# Fitting a minibinder to an HK97 gp10 family phage protein

The surface that this binder covers is mostly helical. Helical stretches near the two ends of the target chain present leucines, isoleucines and a tryptophan, interspersed with positively charged arginines and lysines. The target is an HK97 gp10 family phage protein from Paracoccaceae, and the binder is a 72-residue minibinder with four helices.

Target sequence: MPDYGANRLIAKLRKHGAAVIKAADAAAKQGADETANVMRATAPRDDLELVRSIRVEKADQVMSSKGKSSKFIGYLVKAGDETTIVTNERGVKFQNAKLQEHGTKNMPANPYFNPSWRRVKSRVKARITRQIRKAWQSGNA

Starting binder sequence: MSESKLLALFLFLVMSGMNGEQAEKIIERYAAGEEPSEEDESEYGEVINKALALIPAVESEDDAFDAAEDFA

Predicted starting complex, target first:
């Protein structure tokens, strides 16, 4: 038997592949924004620099190939930047985004990053696959 | 490779962040029974090998989507 299933899949990919990729990107962006919002709500509210440092960035698309093609990598949720670096009495610098998440010998942890991710992870992944499935089956945007 | 397994491979590549054009080219090669290019092996070999290890369990379109949900 020739490759009837493979030929059928290739035909579907040619008709619907762009829509599937677009749906995946949109759902991934929505999931990252949702995750960031949960992190902002969970982070210590009085630490404005930490809250402001929580952001969504598109995963680094290395355009080293002169822009002839691009690799779609998805979205990253990040916490911490230059404004969240703190210095102790001895001049040693630390990233407060990490200190709050893990705590120190003298400071209890105030986790905001990993618990927020765990809270939303399954919902975000399920939404992504549901949106892709809809685009794949066509007519269900 | 069956239709559902090829679909699963495509979804795994997309969920890993691969460019859709690259993912389609890889699927076309596997559908034609061709070997992956040296560039594909060196750049995406880890993702492809992980995907190929999961493909045997995929027996339907629903299996493909369920597996892709946990892949990335």
């Amino acid at each position: 038997m020739p490759d009837y299933g493979a030929n059928r899949l290739i035909a579907k990919l040619r008709k619907h592949g762009a829509a599937v990729i677009k749906a995946a990107d949109a759902a991934a962006k929505q999931g990252a924004d949702e995750t960031a919002n949960v992190m902002r709500a969970t982070a210590p509210r009085d630490d404005l620099e930490l809250v402001r440092s929580i952001r969504v960035e598109k995963a680094d698309q290395v355009m080293s190939s002169k822009g002839k093609s691009s690799k779609f990598i998805g979205y990253l949720v990040k916490a911490g930047d230059e404004t969240t670096i703190v210095t102790n009495e001895r001049g040693v610098k630390f990233q407060n985004a990490k200190l709050q998440e893990h705590g120190t010998k003298n400071m209890p942890a105030n986790p905001y990053f990993n618990p927020s991710w765990r809270r939303v992870k399954s919902r975000v992944k399920a939404r992504i696959t549901r949106q892709i499935r809809k685009a794949w089956q066509s007519g269900n945007a | 490779m069956s239709e559902s397994k090829l679909l699963a491979l495509f979804l795994f590549l997309v969920m890993s962040g691969m460019n859709g054009e690259q993912a389609e080219k890889i699927i076309e090669r596997y559908a034609a029974g061709e070997e992956p290019s040296e560039e594909d092996e060196s750049e995406y070999g880890e993702v492809i090998n992980k995907a190929l290890a999961l493909i045997p369990a995929v027996e339907s379109e629903d299996d493909a989507f369920d597996a892709a949900e946990d892949f990335a």

All structures and effects on binding described here are computed, with none measured in an experiment. Each trial changes the working design, meaning the best binder so far, and is compared with it. Changes carry forward only when they come out ahead.

## 1. E3D/Q22L

What happens when E3D shortens an acid in binder helix 1 and Q22L puts a leucine in helix 2? The pair comes out about level in the prediction. Binder Glu3 touches target Gly5 and Leu9 and forms a salt bridge with Arg8, whereas Asp3 keeps only the Leu9 contact. Binder position 22 has no consistent partner before or after.

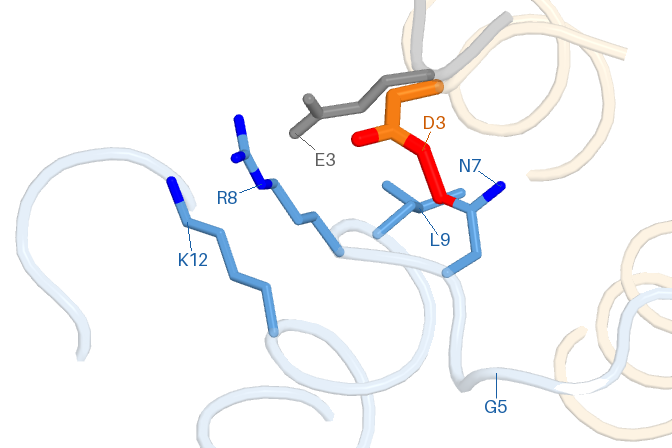
E3D near target Gly5, Arg8 and Leu9, with the old side chain gray, the new one orange and target residues blue. Each close-up shows one of several predicted models, with close polar atoms joined by dashes; the text follows the consensus of the predictions, so the two can differ.

## 2. E3Q

What if E3Q removes that charge but keeps the length? Again the prediction is essentially a tie. Binder Gln3 still lies against target Gly5 and Leu9, without the bridge to Arg8. Together with trial 1, this suggests that the salt bridge adds little.

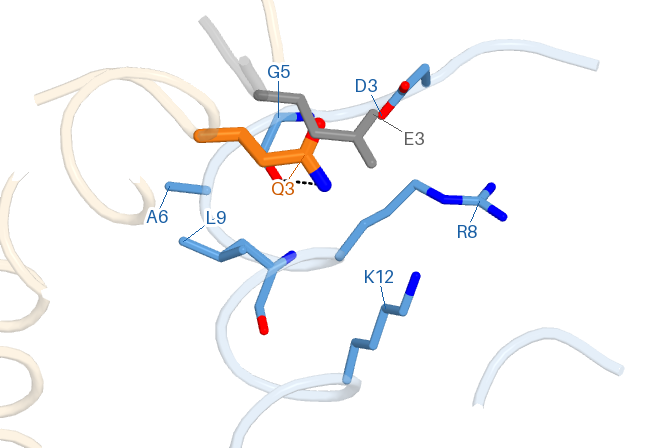
E3Q beside target Gly5, Arg8 and Leu9.

## 3. L11R

How does L11R, an arginine in the middle of helix 1, fare? It comes out far behind in the prediction. Binder Leu11 only grazes target Ile132, yet the variant cannot be placed reliably on the target. So light a contact hardly explains the result; perhaps a charge is costly near this nonpolar surface, or disturbs the binder's own fold.

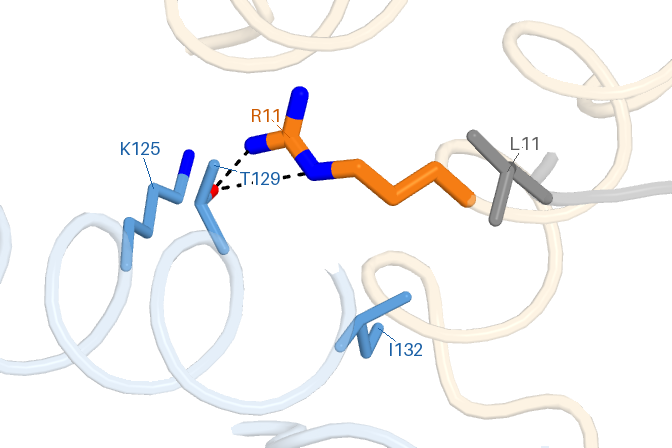
L11R with target Lys125, Thr129 and Ile132.

## 4. A72V

Does A72V, a larger side chain at the binder's C-terminus, make a difference? The prediction stays about even. Alanine and valine both just brush target Lys125. Elsewhere, binder Met15 picks up a contact with target Ile73, without evident benefit.

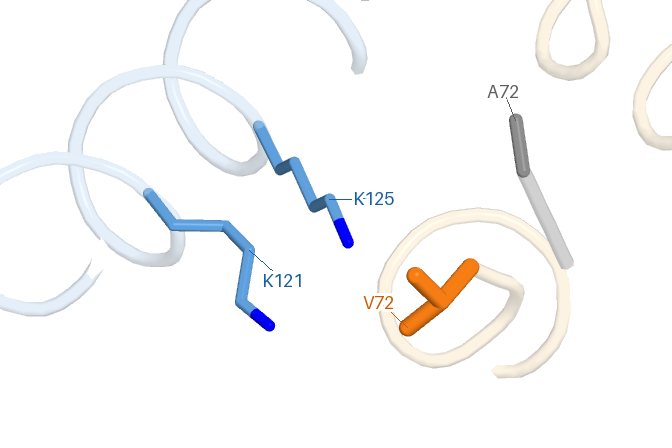
A72V near target Lys121 and Lys125.

## 5. E61L

What does E61L do by making a helix 4 position nonpolar? It puts the design behind in the prediction. Binder Glu61 forms a hydrogen bond with target Trp136, which a leucine side chain cannot make. That loss may be why the variant's placement becomes uncertain.

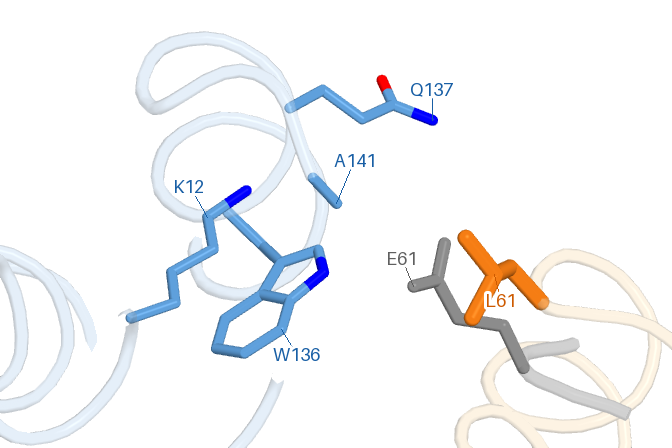
E61L with target Lys12, Trp136 and Gln137.

## 6. G17V/D62Y

How do G17V, in the loop after helix 1, and D62Y, in helix 4, work together? They land far behind in the prediction, leaving no dependable model of the complex. Binder Gly17 skims target Ile73, and binder Asp62 forms a salt bridge with target Arg133. Valine may restrict the loop, and tyrosine removes the charge, but the trial cannot separate these effects.

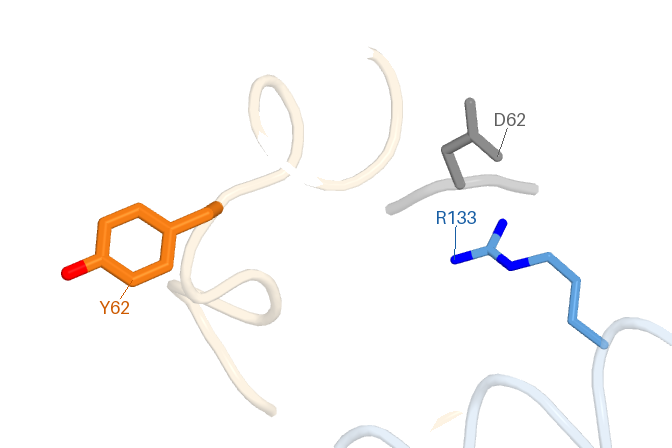
D62Y beside target Arg133, with the variant overlaid on the earlier design's pose.

## 7. L7Y

Does an aromatic ring suit helix 1, as in L7Y? In the prediction, tyrosine comes out far behind. Binder Leu7 nestles against target Leu9 and Trp136, while the variant finds no well-defined position. The larger ring, with its polar hydroxyl, may fit this nonpolar spot poorly.

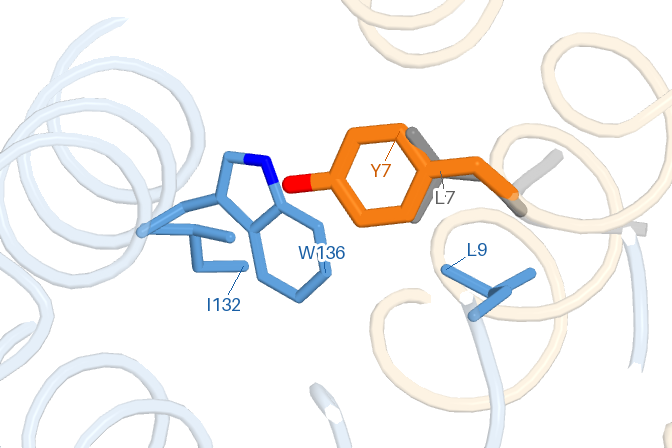
L7Y among target Leu9, Ile132 and Trp136.

## 8. N19S

What comes of N19S, a smaller polar residue in the loop between helices 1 and 2? It comes out roughly level in the prediction. Neither asparagine nor serine stays in touch with the target. Binder Ile27 loses its contact with target Leu13, at no apparent cost.

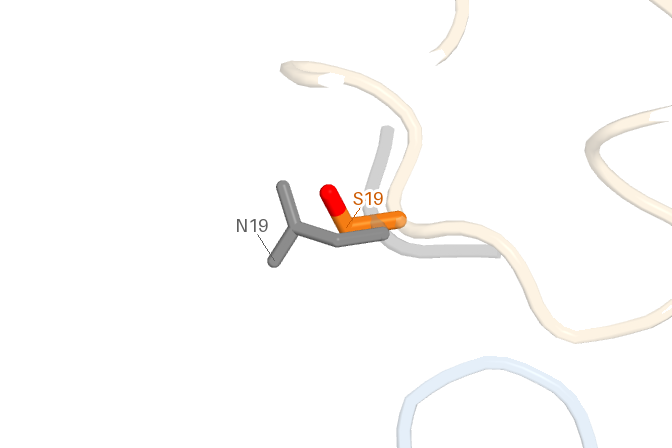
N19S with the old binder overlaid on the new pose and no target residue near enough to draw.

## 9. F10L/E69A

What if F10L/E69A trims side chains in both helix 1 and helix 4? The variant falls behind in the prediction. In the working design, binder Phe10 meets target Leu13, and binder Glu69 lies along target Lys125, Ala126 and Thr129. Smaller residues could lose packing at either site, but the new complex is too uncertain to show which matters.

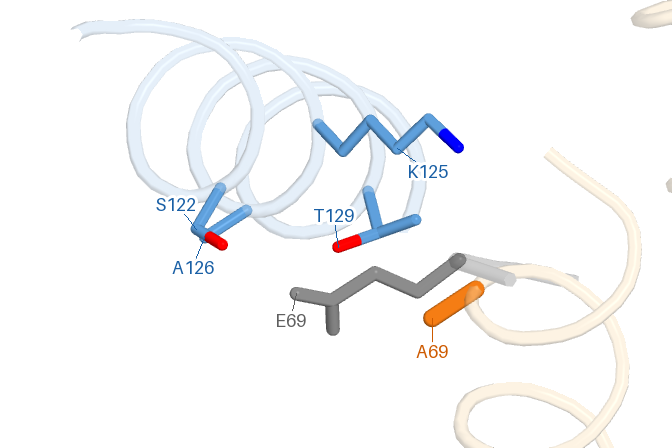
E69A near target Lys125, Ala126 and Thr129, with the variant set onto the earlier design's pose.

## 10. L7M/D70W

How does L7M/D70W fare, with a flexible methionine in helix 1 and a tryptophan in helix 4? This pair comes out behind in the prediction, and its position on the target is unclear. Methionine may reproduce binder Leu7's fit against target Leu9 and Trp136 poorly. Binder Asp70 has no regular target partner, though its replacement could still contribute.

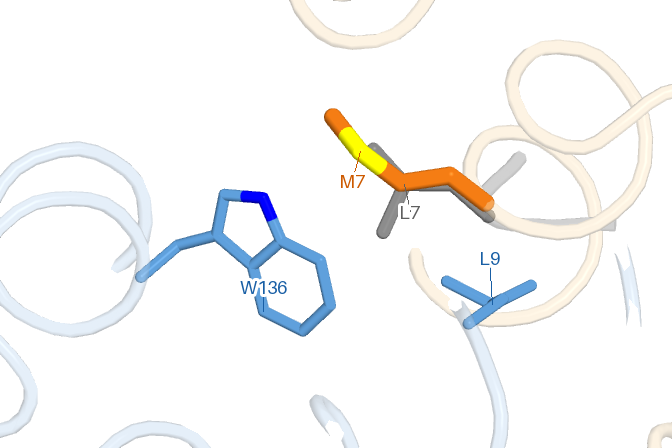
L7M beside target Leu9 and Trp136.

## 11. G17I/F65N

What follows when G17I adds bulk to the first loop and F65N removes a ring from helix 4? The prediction puts the pair far behind, without a trustworthy arrangement of the two chains. Binder Phe65 rests on target Ile132, Arg133 and Trp136, a patch that small, polar asparagine is unlikely to cover. Replacing binder Gly17, which only just reaches target Ile73, could also strain the loop.

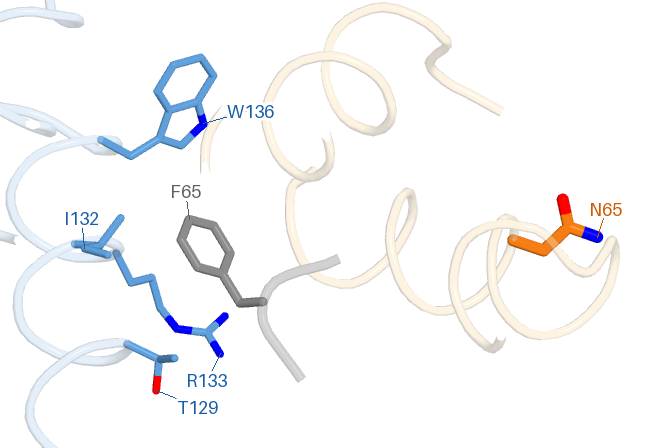
F65N with target Ile132, Arg133 and Trp136, the variant superimposed on the earlier design's pose.

## 12. E69R

What does reversing a helix 4 charge with E69R do? It comes out ahead in the prediction and enters the working design. Binder Arg69 touches target Lys125, Ala126 and Thr129, just as glutamate does. Elsewhere, binder Phe10 gains target Val20, while binder Asp66 loses its salt bridge to target Arg133. Charge pairing does not explain a gain from arginine beside a lysine; a small shift in packing might.

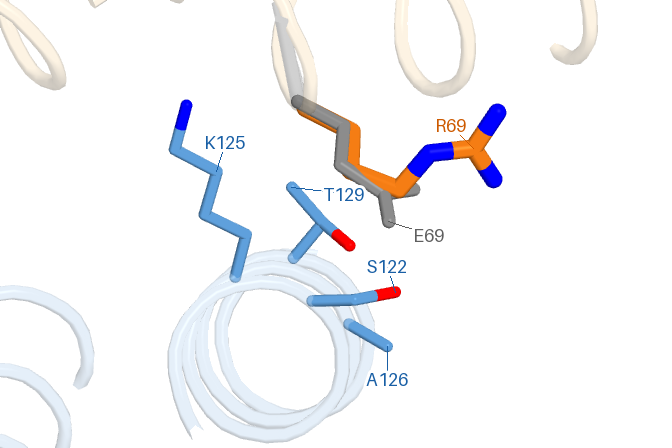
E69R alongside target Lys125, Ala126 and Thr129.

## 13. L7F

How does helix 1 respond to L7F, a ring without tyrosine's hydroxyl? Phenylalanine comes out behind in the prediction. It reaches target Leu9 and Trp136 as leucine does, but binder Phe10 loses target Val20, and target Thr129 trades binder Arg69 for binder Met15. The extra bulk may alter how the whole binder sits.

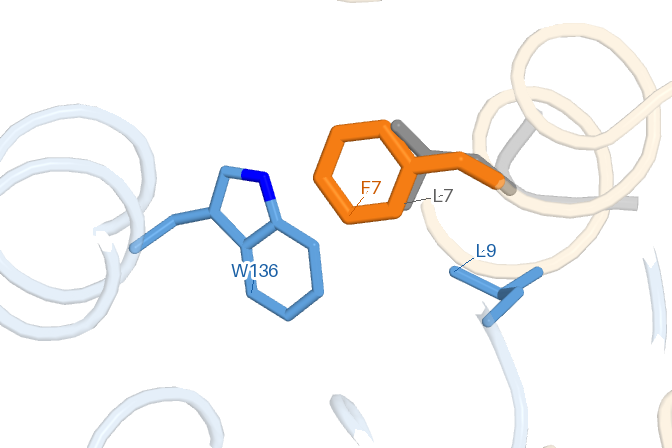
L7F next to target Leu9 and Trp136.

## 14. M15W/I27V

What if M15W enlarges a helix 1 side chain while I27V shrinks one in helix 2? The pair comes out far ahead in the prediction, and both changes join E69R in the working design.

Binder Met15 touches only target Ile128, whereas Trp15 spreads across Ile73, Lys125, Ile128, Thr129 and Ile132. Binder Val27 keeps isoleucine's contact with target Leu13. Binder Ser16 gains a backbone hydrogen bond to target Lys71, and binder Arg69 lets go of target Ala126 and Thr129. Tryptophan's broad ring suits the isoleucines and lysine's hydrocarbon stem, making it a plausible source of the gain, but neither change is tested alone.

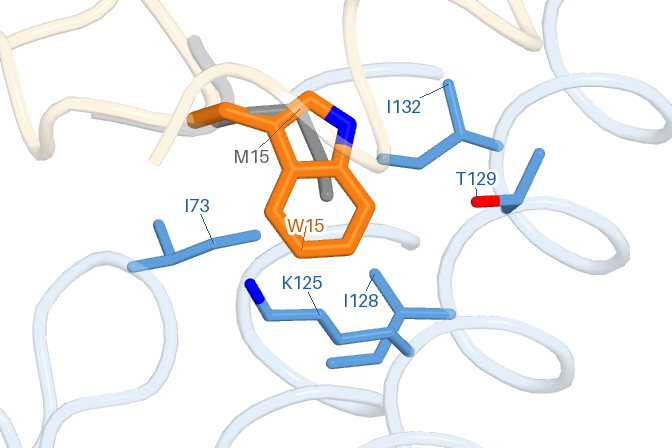
M15W among target Ile73, Lys125, Ile128, Thr129 and Ile132.

## 15. E24R

How does a charge reversal in helix 2, E24R, turn out? It leaves the design far behind in the prediction. Binder Glu24 lies against target Leu13, while Arg24 brings a positive charge close to target Arg14. Repulsion between the arginines is the likely cause.

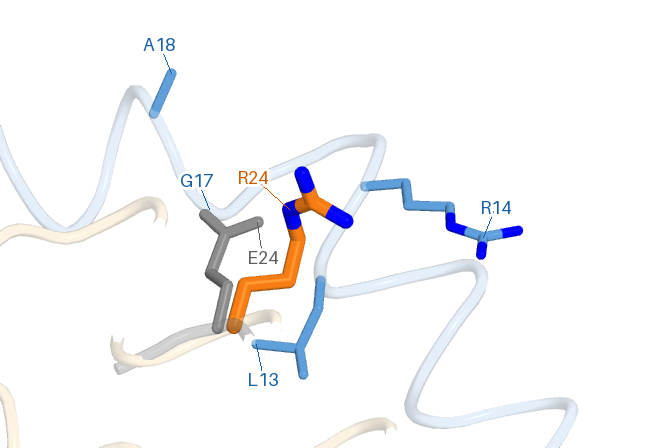
E24R near target Leu13 and Arg14.

## 16. L6A/D62M

What happens when L6A shortens a helix 1 side chain and D62M neutralizes one in helix 4? Together they fall far behind in the prediction, and the binder's placement is in doubt. Binder Leu6 covers target Ala6 and Leu9, and binder Asp62 pairs with target Arg133. Either loss could matter, since Asp62 is changed in company here, as in trial 6.

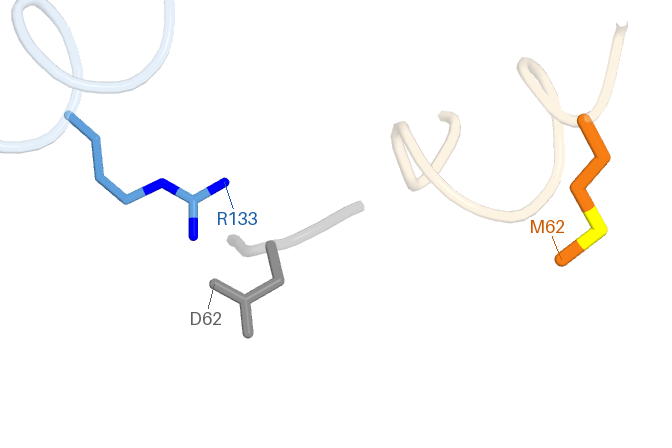
D62M beside target Arg133, with the variant laid over the earlier design's pose.

## 17. E61D

Does length matter when E61D keeps the charge in helix 4? The shorter acid comes out far behind in the prediction, with no reliable docking. Aspartate may be unable to reach target Trp136 for the hydrogen bond that binder Glu61 makes. Read alongside E61L, this suggests that the position needs both an acceptor and enough reach.

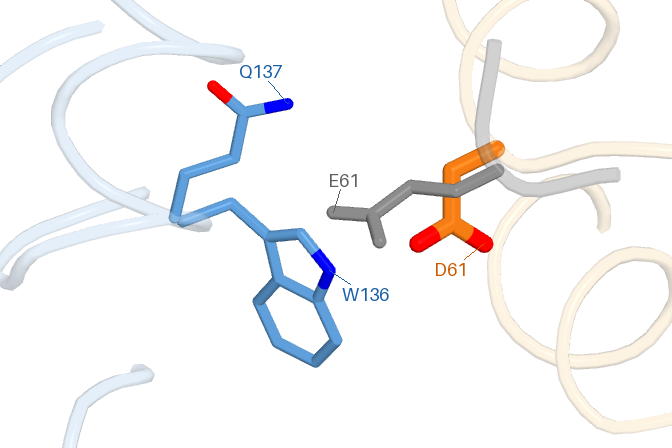
E61D with target Trp136 and Gln137.

## 18. E28W/R69N

What do E28W in helix 2 and R69N in helix 4 do together? The prediction places them far behind and leaves the complex unresolved. Binder Glu28 touches target Ile10 and forms a salt bridge with Arg14, which tryptophan cannot keep. Asparagine replaces binder Arg69, the earlier gain that rests against target Lys125, so either change may be responsible.

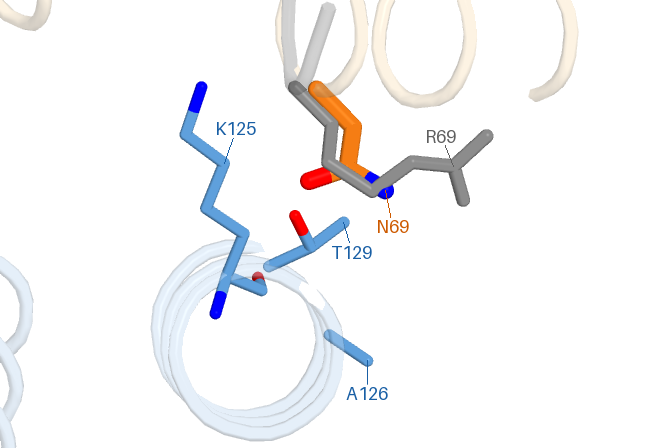
R69N near target Lys125, Ala126 and Thr129, with the variant aligned to the earlier design's pose.

## 19. L7F

Does L7F behave differently now that the binder carries Trp15 and Val27? This time it comes out far behind in the prediction. Binder Leu7 now touches only target Trp136, and Phe7 adds target Leu9. However, binder Phe10 loses target Val20 again, and binder Arg69 loses target Lys125. The added local contact appears to come at the expense of fit elsewhere.

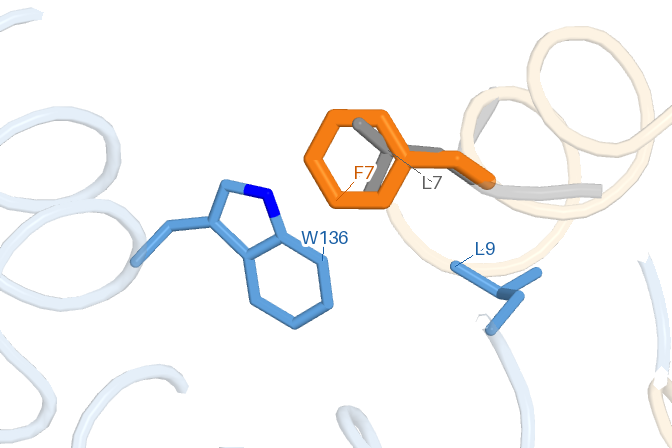
L7F with target Leu9 and Trp136.

## What this target wants from a binder

The best design overall carries M15W/I27V/E69R. It comes out far ahead of the start in the prediction, with a confidently modelled interface.

Final binder sequence: MSESKLLALFLFLVWSGMNGEQAEKIVERYAAGEEPSEEDESEYGEVINKALALIPAVESEDDAFDAARDFA

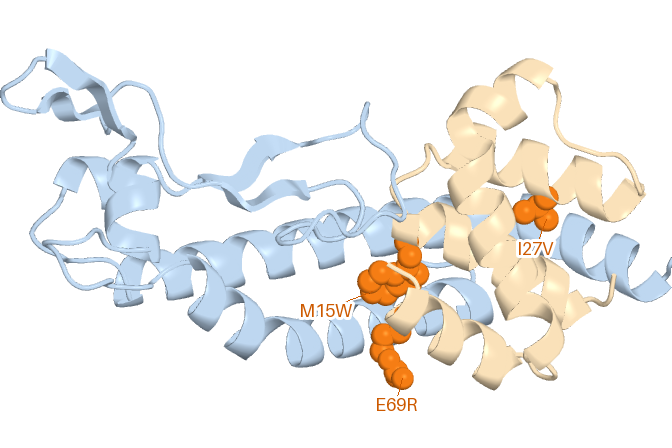
The whole final complex, with the target pale blue, the binder pale orange and side chains that differ from the start as orange spheres.

The predictions favor a nonpolar face on binder helix 1, where Leu6, Leu7, Phe10 and Val14 together cover target Leu9, Leu13, Val20, Ile21 and Trp136. They also favor binder Trp15, introduced together with Val27, spanning target Ile73 and the helix around Ile128. On helix 4, binder Phe65 covers target Ile132 and Trp136, and arginine is preferred to glutamate at position 69. Binder Val47 and Lys50 meet the target loop at Ser64 and Ser65, although no trial tests them.

Among polar contacts, the clearest preference is for binder Glu61 reaching target Trp136. Binder Glu28 and Asp62, opposite target Arg14 and Arg133 respectively, also look worth keeping, though that evidence comes only from paired changes. Binder positions 3, 19, 22 and 72 tolerate the substitutions tried.

The predictions argue against aromatic rings at binder position 7, arginine at 11 or 24, and a shorter or nonpolar residue at 61. Overall, they favor nonpolar side chains sized to each patch, bordered by acids that can reach their partners.